# Editing an antibody Fv against a cyclase

The starting design is an antibody Fv whose CDR-H3 loop lies across a helix and the adjoining loop of its target, a cyclase. Every structure here is computed, and every verdict on binding is a prediction from a modeled interface, not a measurement.

Target sequence: MVYVLIRHVVEDFSKWKPGFDEHGSTRKKSGSKGGMLFRTSDDPNSLAILFEWDTIENARKFTESAELKQKMEEVGVISKPEIIFLDKIEDVIV

Starting design: VH: QVQLVQSGAEVKKPGASVKVSCKASGYTFTSKLTHWVRQAPGQGLEWMGRIIQASGDAKYAPRLQDRVTMTRDTSTSTVYMELSSLRSEDTAVYYCARLGFLLTEYWGQGTTVTVSS VL: DVVMTQSPLSLPVTLGQPASISCKSSQSHLYSDGNIEYNWFQQRPGQSPRRLIYEVSKRASGVPDRFSGSGSGTDFTLKISRVEAEDVGVYYCMQRDYNFATFGQGTRLEIK

This is the structural model for those sequences.
Amino acid sequence: MVYVLIRHVVEDFSKWKPGFDEHGSTRKKSGSKGGMLFRTSDDPNSLAILFEWDTIENARKFTESAELKQKMEEVGVISKPEIIFLDKIEDVIV
Amino acid sequence: QVQLVQSGAEVKKPGASVKVSCKASGYTFTSKLTHWVRQAPGQGLEWMGRIIQASGDAKYAPRLQDRVTMTRDTSTSTVYMELSSLRSEDTAVYYCARLGFLLTEYWGQGTTVTVSS
Amino acid sequence: DVVMTQSPLSLPVTLGQPASISCKSSQSHLYSDGNIEYNWFQQRPGQSPRRLIYEVSKRASGVPDRFSGSGSGTDFTLKISRVEAEDVGVYYCMQRDYNFATFGQGTRLEIK
């Protein structure tokens, strides 16, 4: 189980969100186990997504694909996406 | 097939303003961030600014921010660049471009603006 | 204010030989919220600019593999492994995020 942190800015969250949701079945088929979607407090269009993924190989295949790049532009991503692959060390209770 | 079509050539006097249009035709992209770039005769490319078509939010090159305004008309898929207080140094070809960080690259054909007395 | 400095500004090259163009940014951390990206553009005589390289080293669609980009920090390089006649033109580096962009001065490549 690995994690993927994605940061990018979108032109308009309300236009981006439906397209992101529709892409969910593709993410699941590609190995995504779900995650959390965040926005920054001072810019509602600056987003962070923390995904759980089944393997790093599947996560890299998905995140580096031309299909994802095209989808991101179609749904309104307007910044260079930052993509970081993470191994969880522990759950922090407090 | 996306194509950026710009308005035609303009001849202006010093002190006037010019407004250049850039219309997207063909398929409509949801990501609409348009740059404006100019090139004086025999000179290099100069970035002027960009506009986010969805919000109308614009950012300008510091050297031009007092004279340039970028606007959009979402109903016609058109963005505009207006440059005021024209000088002879503003004689250039003005390009609009959609330059995505991933795949997208489209350039307008260029608009020649000549400022002469 | 970011300045992108290219070297050389004029580059005469013998057909079939390699060429190398350097670009240096005055700042490595320009803008608060965007990842910085570095591009290379080609402008052939009488044409609009064309992107060759994005994200420092990735070739744009349709760009021949004789073009390559590299670099880190503030120093970036465009290389052409074997110059062809169609490569005549002016080459620009560009630094940007989603708010601002800056071009270098340009490097004029000519066949000598």
């Amino acid at each position: 189980m690995v994690y993927v942190l994605i940061r990018h800015v979108v032109e308009d969250f309300s236009k981006w969100k439906p397209g992101f949701d529709e892409h969910g079945s593709t993410r699941k088929k590609s190995g995504s186990k779900g995650g959390m979607l965040f926005r920054t407090s001072d810019d509602p269009n600056s987003l962070a997504i923390l995904f759980e993924w089944d393997t790093i190989e599947n996560a890299r295949k998905f995140t580096e694909s031309a299909e994802l790049k095209q989808k991101m532009e179609e749904v309104g991503v307007i910044s260079k996406p930052e993509i970081i692959f993470l191994d969880k060390i522990e759950d922090v209770i407090v | 097939q996306v194509q950026l079509v710009q308005s035609g050539a303009e001849v202006k006097k010093p002190g006037a303003s010019v407004k250049v249009s850039c219309k997207a035709s063909g398929y409509t992209f949801t990501s609409k961030l348009t740059h404006w770039v100019r090139q004086a005769p025999g000179q290099g490319l100069e970035w002027m600014g960009r506009i986010i078509q969805a919000s109308g939010d614009a950012k300008y090159a510091p050297r031009l921010q007092d004279r340039v305004t970028m606007t959009r008309d979402t109903s016609t898929s058109t963005v505009y660049m207006e440059l005021s207080s024209l000088r002879s140094e503003d004689t250039a070809v003005y390009y609009c471009a959609r330059l995505g960080f991933l795949l997208t690259e489209y350039w307008g054909q260029g608009t020649t603006v000549t400022v002469s007395s | 204010d970011v300045v992108m400095t290219q070297s050389p500004l004029s580059l005469p090259v013998t057909l079939g030989q390699p060429a190398s163009i350097s670009c240096k940014s005055s700042q490595s951390h320009l803008y608060s919220d965007g990842n910085i990206e570095y591009n290379w553009f080609q402008q052939r005589p009488g044409q609009s600019p064309r992107r060759l390289i994005y994200e420092v080293s990735k070739r744009a669609s349709g760009v021949p593999d004789r073009f390559s980009g590299s670099g880190s920090g503030t120093d970036f390089t465009l290389k052409i492994s074997r110059v062809e006649a169609e490569d005549v033109g002016v080459y620009y580096c560009m630094q940007r995020d989603y708010n601002f962009a800056t071009f270098g001065q340009g490097t004029r490549l000519e066949i000598k």

Numbering is sequential along each chain. Binder residues carry a VH or VL label, and unlabeled residues belong to the target.

On the helix, E73 makes backbone hydrogen bonds with VH L102, VH L103 and VH T104. Next door, VH F101 lies along the loop residues I78, S79 and K80, while VH L33, VH I52 and VL Y98 gather around I78. CDR-H1 hydrogen-bonds to E11, and VL E55 rests against K80. Each mutant is compared with the reference, the best design so far.

## VH F101Y, VH L103Q and VL E37R

Combining VH F101Y, VH L103Q and VL E37R is predicted to be severely damaging. The mutant cannot be placed reliably, so its contacts are unknown. VH L103 leans on K69 and Q70, and polar glutamine may suit that spot poorly, but any of the edits could be responsible.

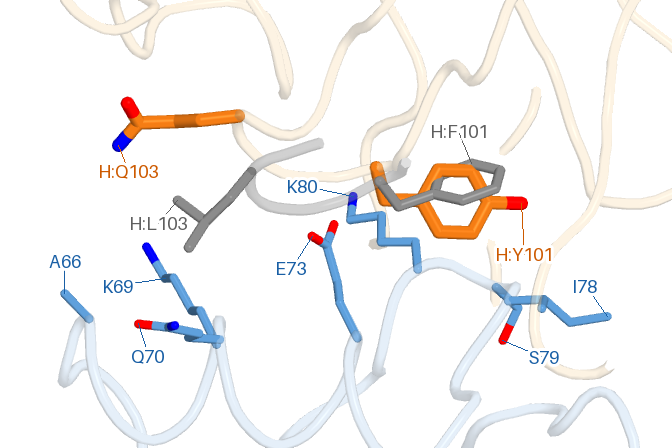
VH F101Y and VH L103Q laid onto the earlier pose near K69, Q70 and I78, with old side chains gray, new ones orange and target residues blue. Each close-up shows one of several predicted models, with close polar atoms joined by dashes; the text goes by what most predictions agree on, which may be fewer bonds.

## VH L102Y

With VH L102Y alone, predicted binding is improved. Tyrosine keeps leucine's contacts with K69, E73 and P81 but gives up M72. New backbone hydrogen bonds link VH F101 to E73 and VH A54 to E11, suggesting that the broader side chain seats the surrounding loops better. This mutant becomes the reference.

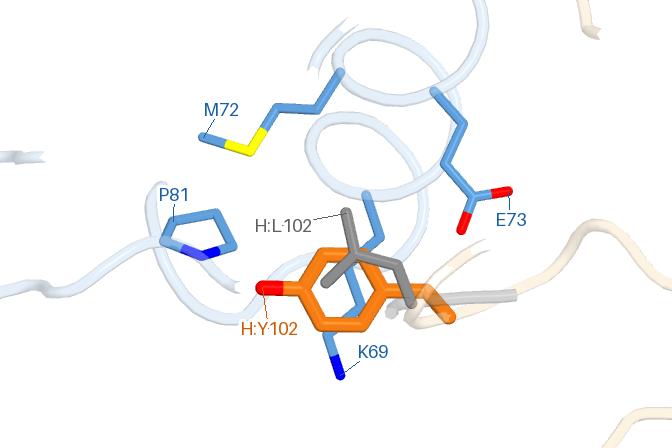
VH L102Y beside K69, M72, E73 and P81.

## VH G100H and VH Y102L

Adding VH G100H while reverting VH Y102L sharply reduces predicted binding. No dependable pose emerges. This mutant is simply the starting design plus histidine, which points to the loss of glycine. VH G100 only grazes E73, but the loop may need its small size or backbone flexibility.

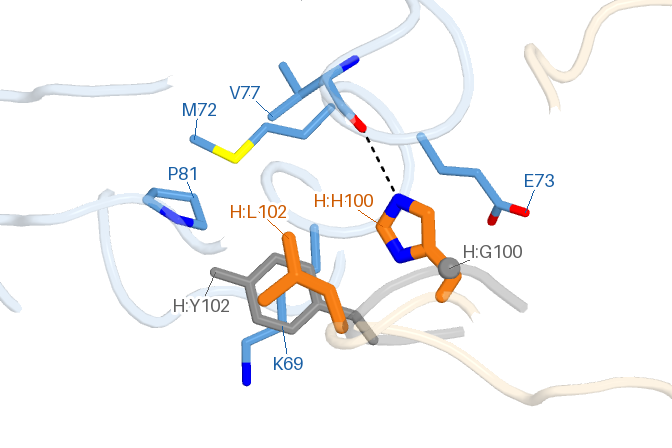
VH G100H and VH Y102L with K69, M72, E73, V77 and P81.

## VH Y27H and VH F101Y

VH Y27H and VH F101Y are predicted to be tolerated, with little change, and the reference stays. VH position 27 has no lasting target contact either way. VH Y101 reproduces phenylalanine's contacts with I78, S79 and K80 and its backbone bond to E73, so the extra hydroxyl seems to add little.

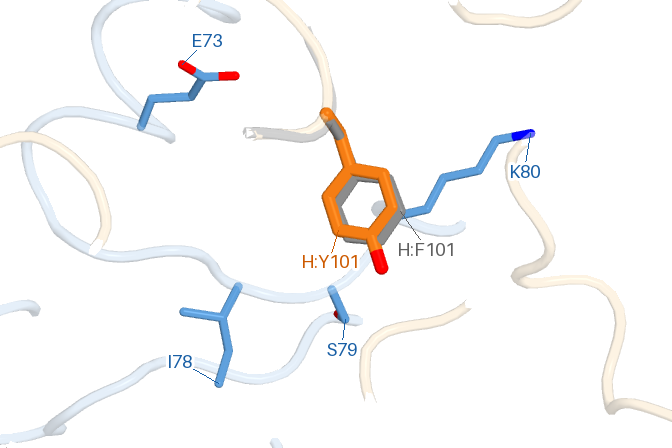
VH F101Y alongside E73, I78, S79 and K80.

## VH Y102F and VL N35D

Predicted binding is reduced by VH Y102F with VL N35D. Phenylalanine retains tyrosine's contacts and adds M72, while VL D35 largely loses asparagine's contact with K80, despite its complementary charge. The cost could come from that loosening or from the missing hydroxyl.

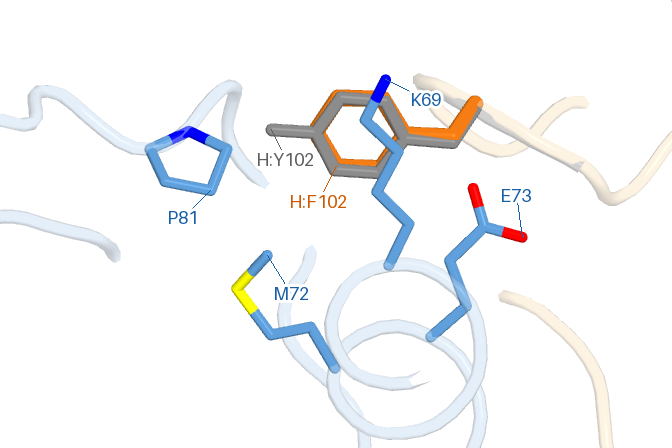
VH Y102F among K69, M72, E73 and P81.

## VH S31P and VH F101L

The pairing of VH S31P and VH F101L is predicted to be advantageous. Proline meets E73, G76 and I78, where the reference's serine has no steady partner. Leucine preserves phenylalanine's contacts and adds V77, perhaps because a branched side chain follows this loop more closely than a flat ring. VH K32 also regains a backbone bond to E11, though it now sits near the like-charged K15. Both edits carry forward.

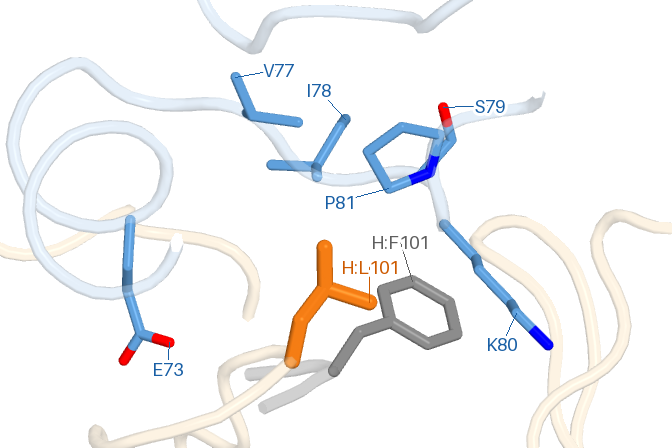
VH F101L with E73 and the loop from V77 to P81.

## VH P31G and VH L101F

Making VH P31G and VH L101F together reduces predicted binding. Glycine gives up proline's contacts and merely brushes E11, phenylalanine loses V77, and VH K32 drops its backbone bond to E11. Thinner packing at either edited position could explain the decline.

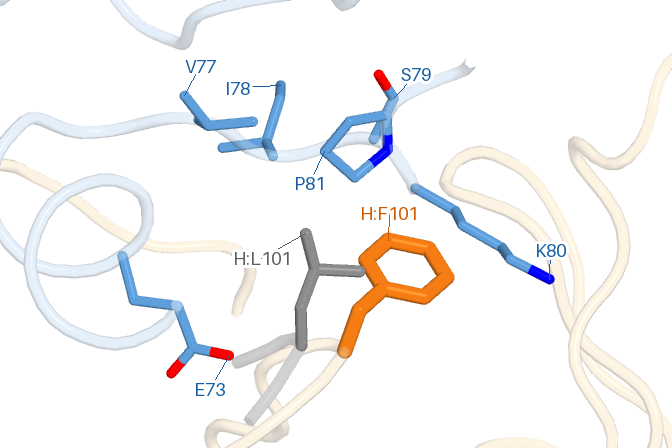
VH L101F near E73, V77, I78 and K80.

## VH L101F

On its own, VH L101F is predicted to be damaging. The V77 contact disappears again, and VH Y102 trades M72 for P81. Because VH P31 remains, this comparison isolates a preference for leucine at VH position 101, while leaving proline's own contribution open.

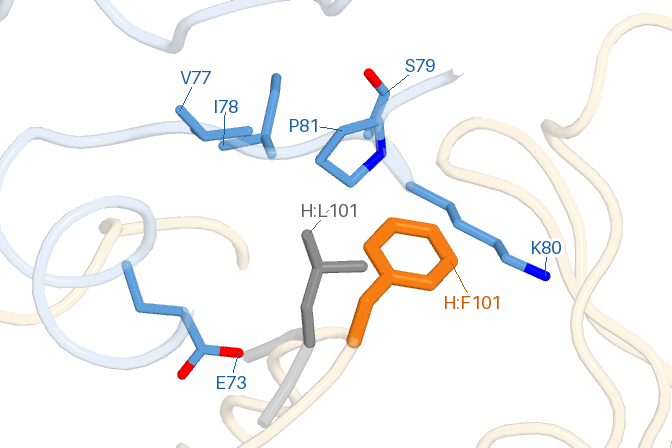
VH L101F beside E73 and residues V77 to P81.

## VH K32R, VH L103H and VL E55Q

Predicted binding falls steeply with VH K32R, VH L103H and VL E55Q. There is no trustworthy pose to inspect. In the reference, VH K32 bonds to E11, VH L103 contacts Q70 and VL E55 forms a salt bridge with K69. Neutral glutamine cannot preserve that charge pair, one plausible cost among several.

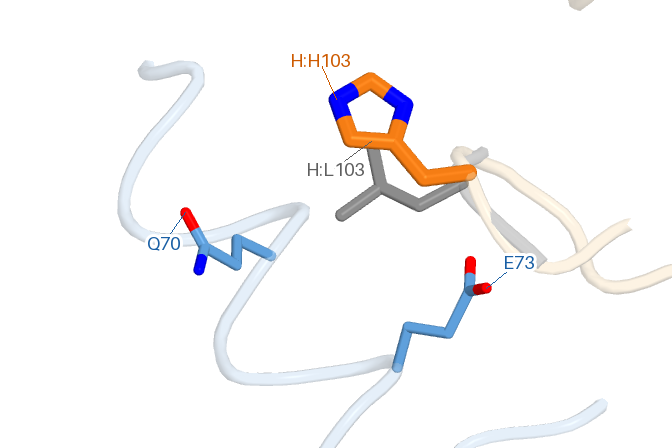
VH L103H laid onto the earlier pose beside Q70 and E73.

## VH Q53E, VL I36P and VL Y98L

Together, VH Q53E, VL I36P and VL Y98L improve predicted binding. VL P36 makes a backbone hydrogen bond to K80, which isoleucine only skims, possibly because proline restricts CDR-L1 to a suitable shape. VL L98 covers V9, I78 and S79 as tyrosine does, and VH position 53 still lacks a steady contact.

Some VH packing against G76 and E11 goes, but so does the close approach between VH K32 and K15. All three edits enter the reference, with their separate effects unresolved.

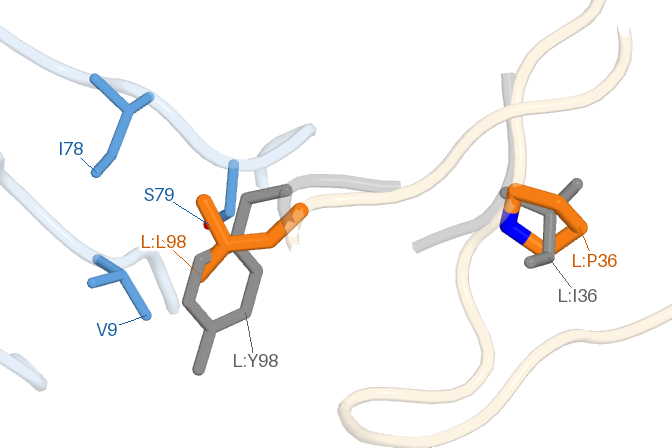
VL Y98L and VL I36P, shown with V9, I78 and S79.

## VH L33V, VH L103N and VH T104F

The mutant carrying VH L33V, VH L103N and VH T104F has greatly reduced predicted binding. Its placement is uncertain, so only the old contacts offer clues. Phenylalanine lacks the hydroxyl that threonine can offer E73, and replacing the leucines may weaken packing against I78 and Q70.

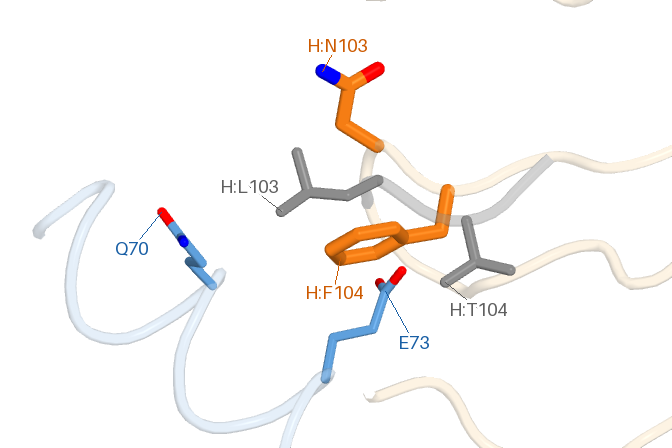
VH T104F and VH L103N laid onto the earlier pose near Q70 and E73.

## VH F29G, VH L101F and VL E37R

VH F29G, VH L101F and VL E37R are predicted to be highly damaging as a set. The pose moves, VH F101 loses leucine's contacts with V77, I78 and S79, and the VL P36 bond to K80 breaks. VH position 29 stays peripheral. VL R37 loses glutamate's faint contact with K80, and repulsion between positive charges may add to the cost of replacing leucine.

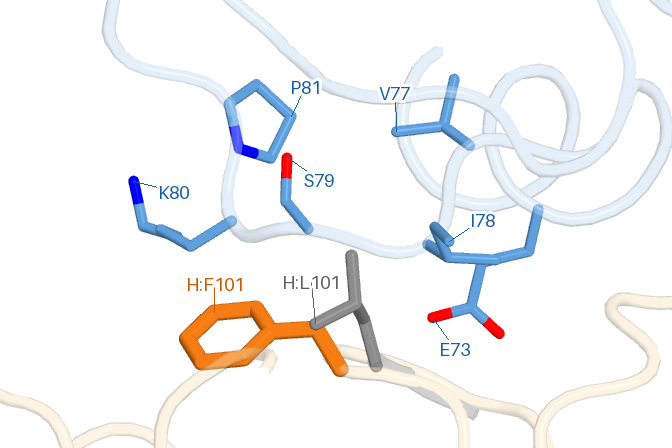
VH L101F with E73, V77, I78, S79 and K80.

## VH F29P and VL E37D

VH F29P with VL E37D is predicted to be advantageous. Direct contacts do not explain it: proline only grazes E73 and E74, and aspartate only grazes K80, much like the residues they replace.

The effect may be an indirect reshaping of CDR-L1. VL Y31 now lies against K80 and E82, and VL S32 gains a backbone bond to E82, while K80 loses its packing with VL N35 and its bond with VL P36. Both edits are kept.

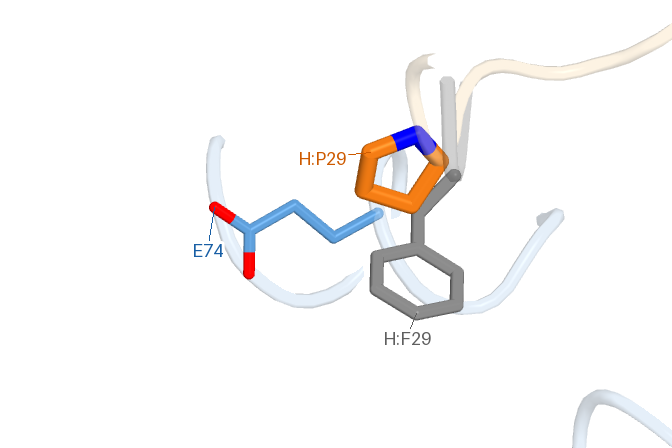
VH F29P next to E74.

## VH L101E

Predicted binding is reduced by VH L101E. Glutamate keeps the backbone bond to E73 and still touches K80, but forms no salt bridge with it and loses V77, I78 and S79. This spot appears to favor nonpolar coverage over charge, even with a lysine nearby.

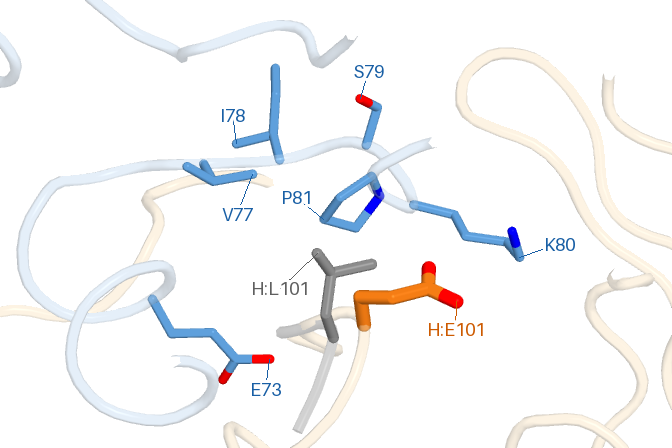
VH L101E beside E73 and the loop from V77 to P81.

## VH Y102D and VL Y31F

Pairing VH Y102D with VL Y31F is predicted to be very damaging. Aspartate gains a salt bridge to K69 but gives up tyrosine's packing along the helix. VL F31 has no steady contact, VL S32 loses its bonds to E82 and I83, and the salt bridge from VL D33 to K80 breaks. The new charge pair apparently cannot offset losses on both chains.

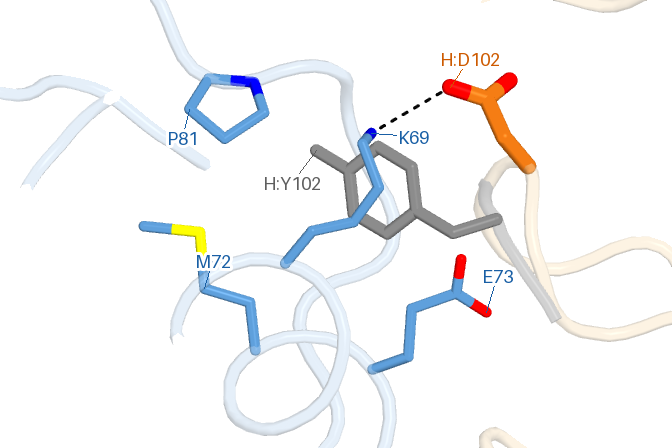
VH Y102D with K69, M72, E73 and P81.

## VH G100H, VH Y102Q and VL Y31H

With VH G100H, VH Y102Q and VL Y31H, predicted binding drops sharply. As with the earlier mutant containing VH H100, no reliable pose is found. That histidine is a reasonable suspect, though replacing the tyrosines that contact the helix and the K80 and E82 patch may also contribute.

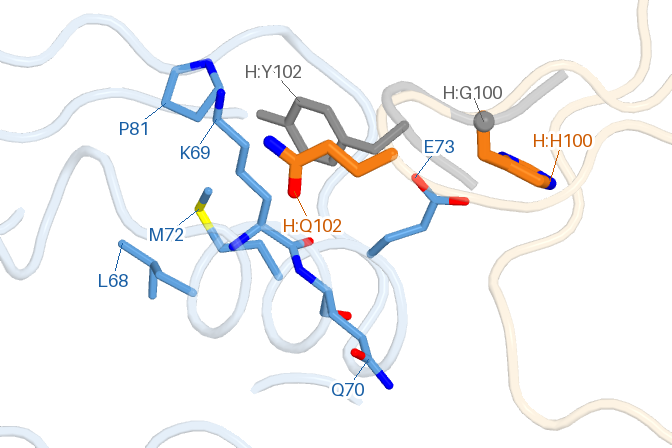
VH Y102Q and VH G100H laid onto the earlier pose near K69, M72, E73 and P81.

## VH Y102D

By itself, VH Y102D is predicted to be severely damaging. Aspartate again pairs with K69 and loses packing against M72 and E73. Although unedited, VL Y31 loses K80 and E82, and VL S32 loses its backbone bond to E82. The tyrosine at VH position 102 may therefore help position the light chain as well.

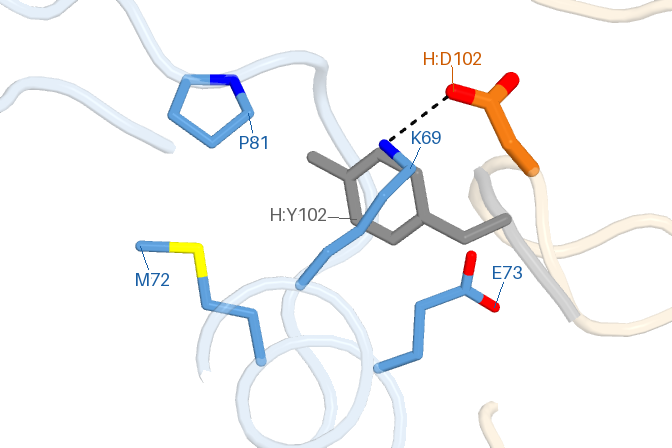
VH Y102D beside K69, M72, E73 and P81.

## VH L33D and VL S32T

Predicted binding is greatly reduced by VH L33D with VL S32T. Neither new residue holds a steady contact. Aspartate is probably a poor partner for the nonpolar I78, which VH P31 also loses. Threonine's extra methyl group may disturb serine's close fit with E82 and I83, but the two effects cannot be separated.

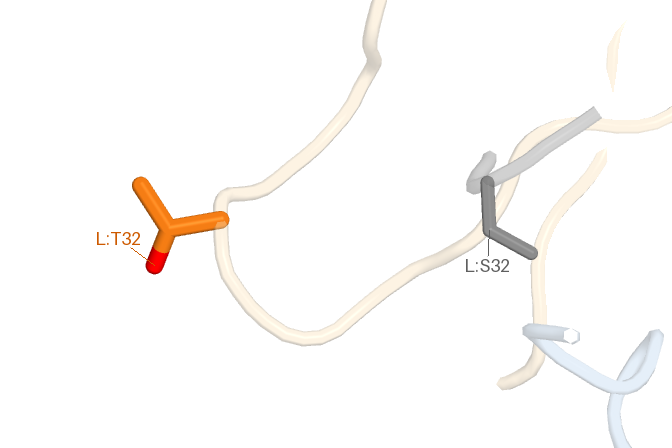
VL S32T with the old binder laid onto the new pose and no target residue close enough to draw.

## The final design

The best design is the reference established by VH F29P and VL E37D. It also carries VH S31P, VH Q53E, VH F101L, VH L102Y, VL I36P and VL Y98L. Its interface is modeled with confidence, and its predicted binding is greatly improved over the start.

Final sequence: VH: QVQLVQSGAEVKKPGASVKVSCKASGYTPTPKLTHWVRQAPGQGLEWMGRIIEASGDAKYAPRLQDRVTMTRDTSTSTVYMELSSLRSEDTAVYYCARLGLYLTEYWGQGTTVTVSS VL: DVVMTQSPLSLPVTLGQPASISCKSSQSHLYSDGNPDYNWFQQRPGQSPRRLIYEVSKRASGVPDRFSGSGSGTDFTLKISRVEAEDVGVYYCMQRDLNFATFGQGTRLEIK

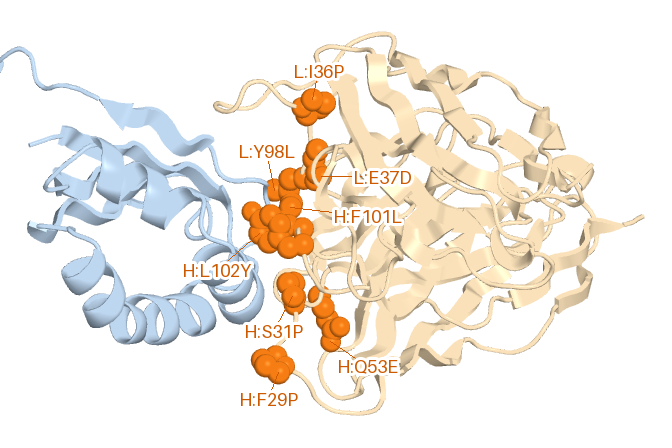
The final complex, with the target pale blue, the binder pale orange and side chains that differ from the start as orange spheres.

## What this target wants from a binder

The predictions favor a CDR-H3 that holds E73 through backbone hydrogen bonds from VH positions 101 to 104 while its side chains cover the nearby surface. Single edits give the firmest guidance: branched, nonpolar leucine at VH 101 against V77 through K80, and tyrosine at VH 102 against K69, M72 and E73. Glycine appears worth keeping at VH 100, as do leucine at VH 103 and threonine at VH 104, though the latter two change only alongside other edits.

Around this core, the favored model surrounds I78 with nonpolar VH P31, VH L33, VH I52 and VL L98. VL Y31 and the small, polar VL S32 extend the interface onto the strand at E82 and I83, while acidic VL D33 and VL E55 pair with K80 and K69, respectively.

The predictions disfavor acids at VH 101 and VH 102, and more tentatively histidine at VH 100, aspartate at VH 33 and arginine at VL 37. Even beside the target's lysines, they favor keeping the central packing over trading it for a complementary charge.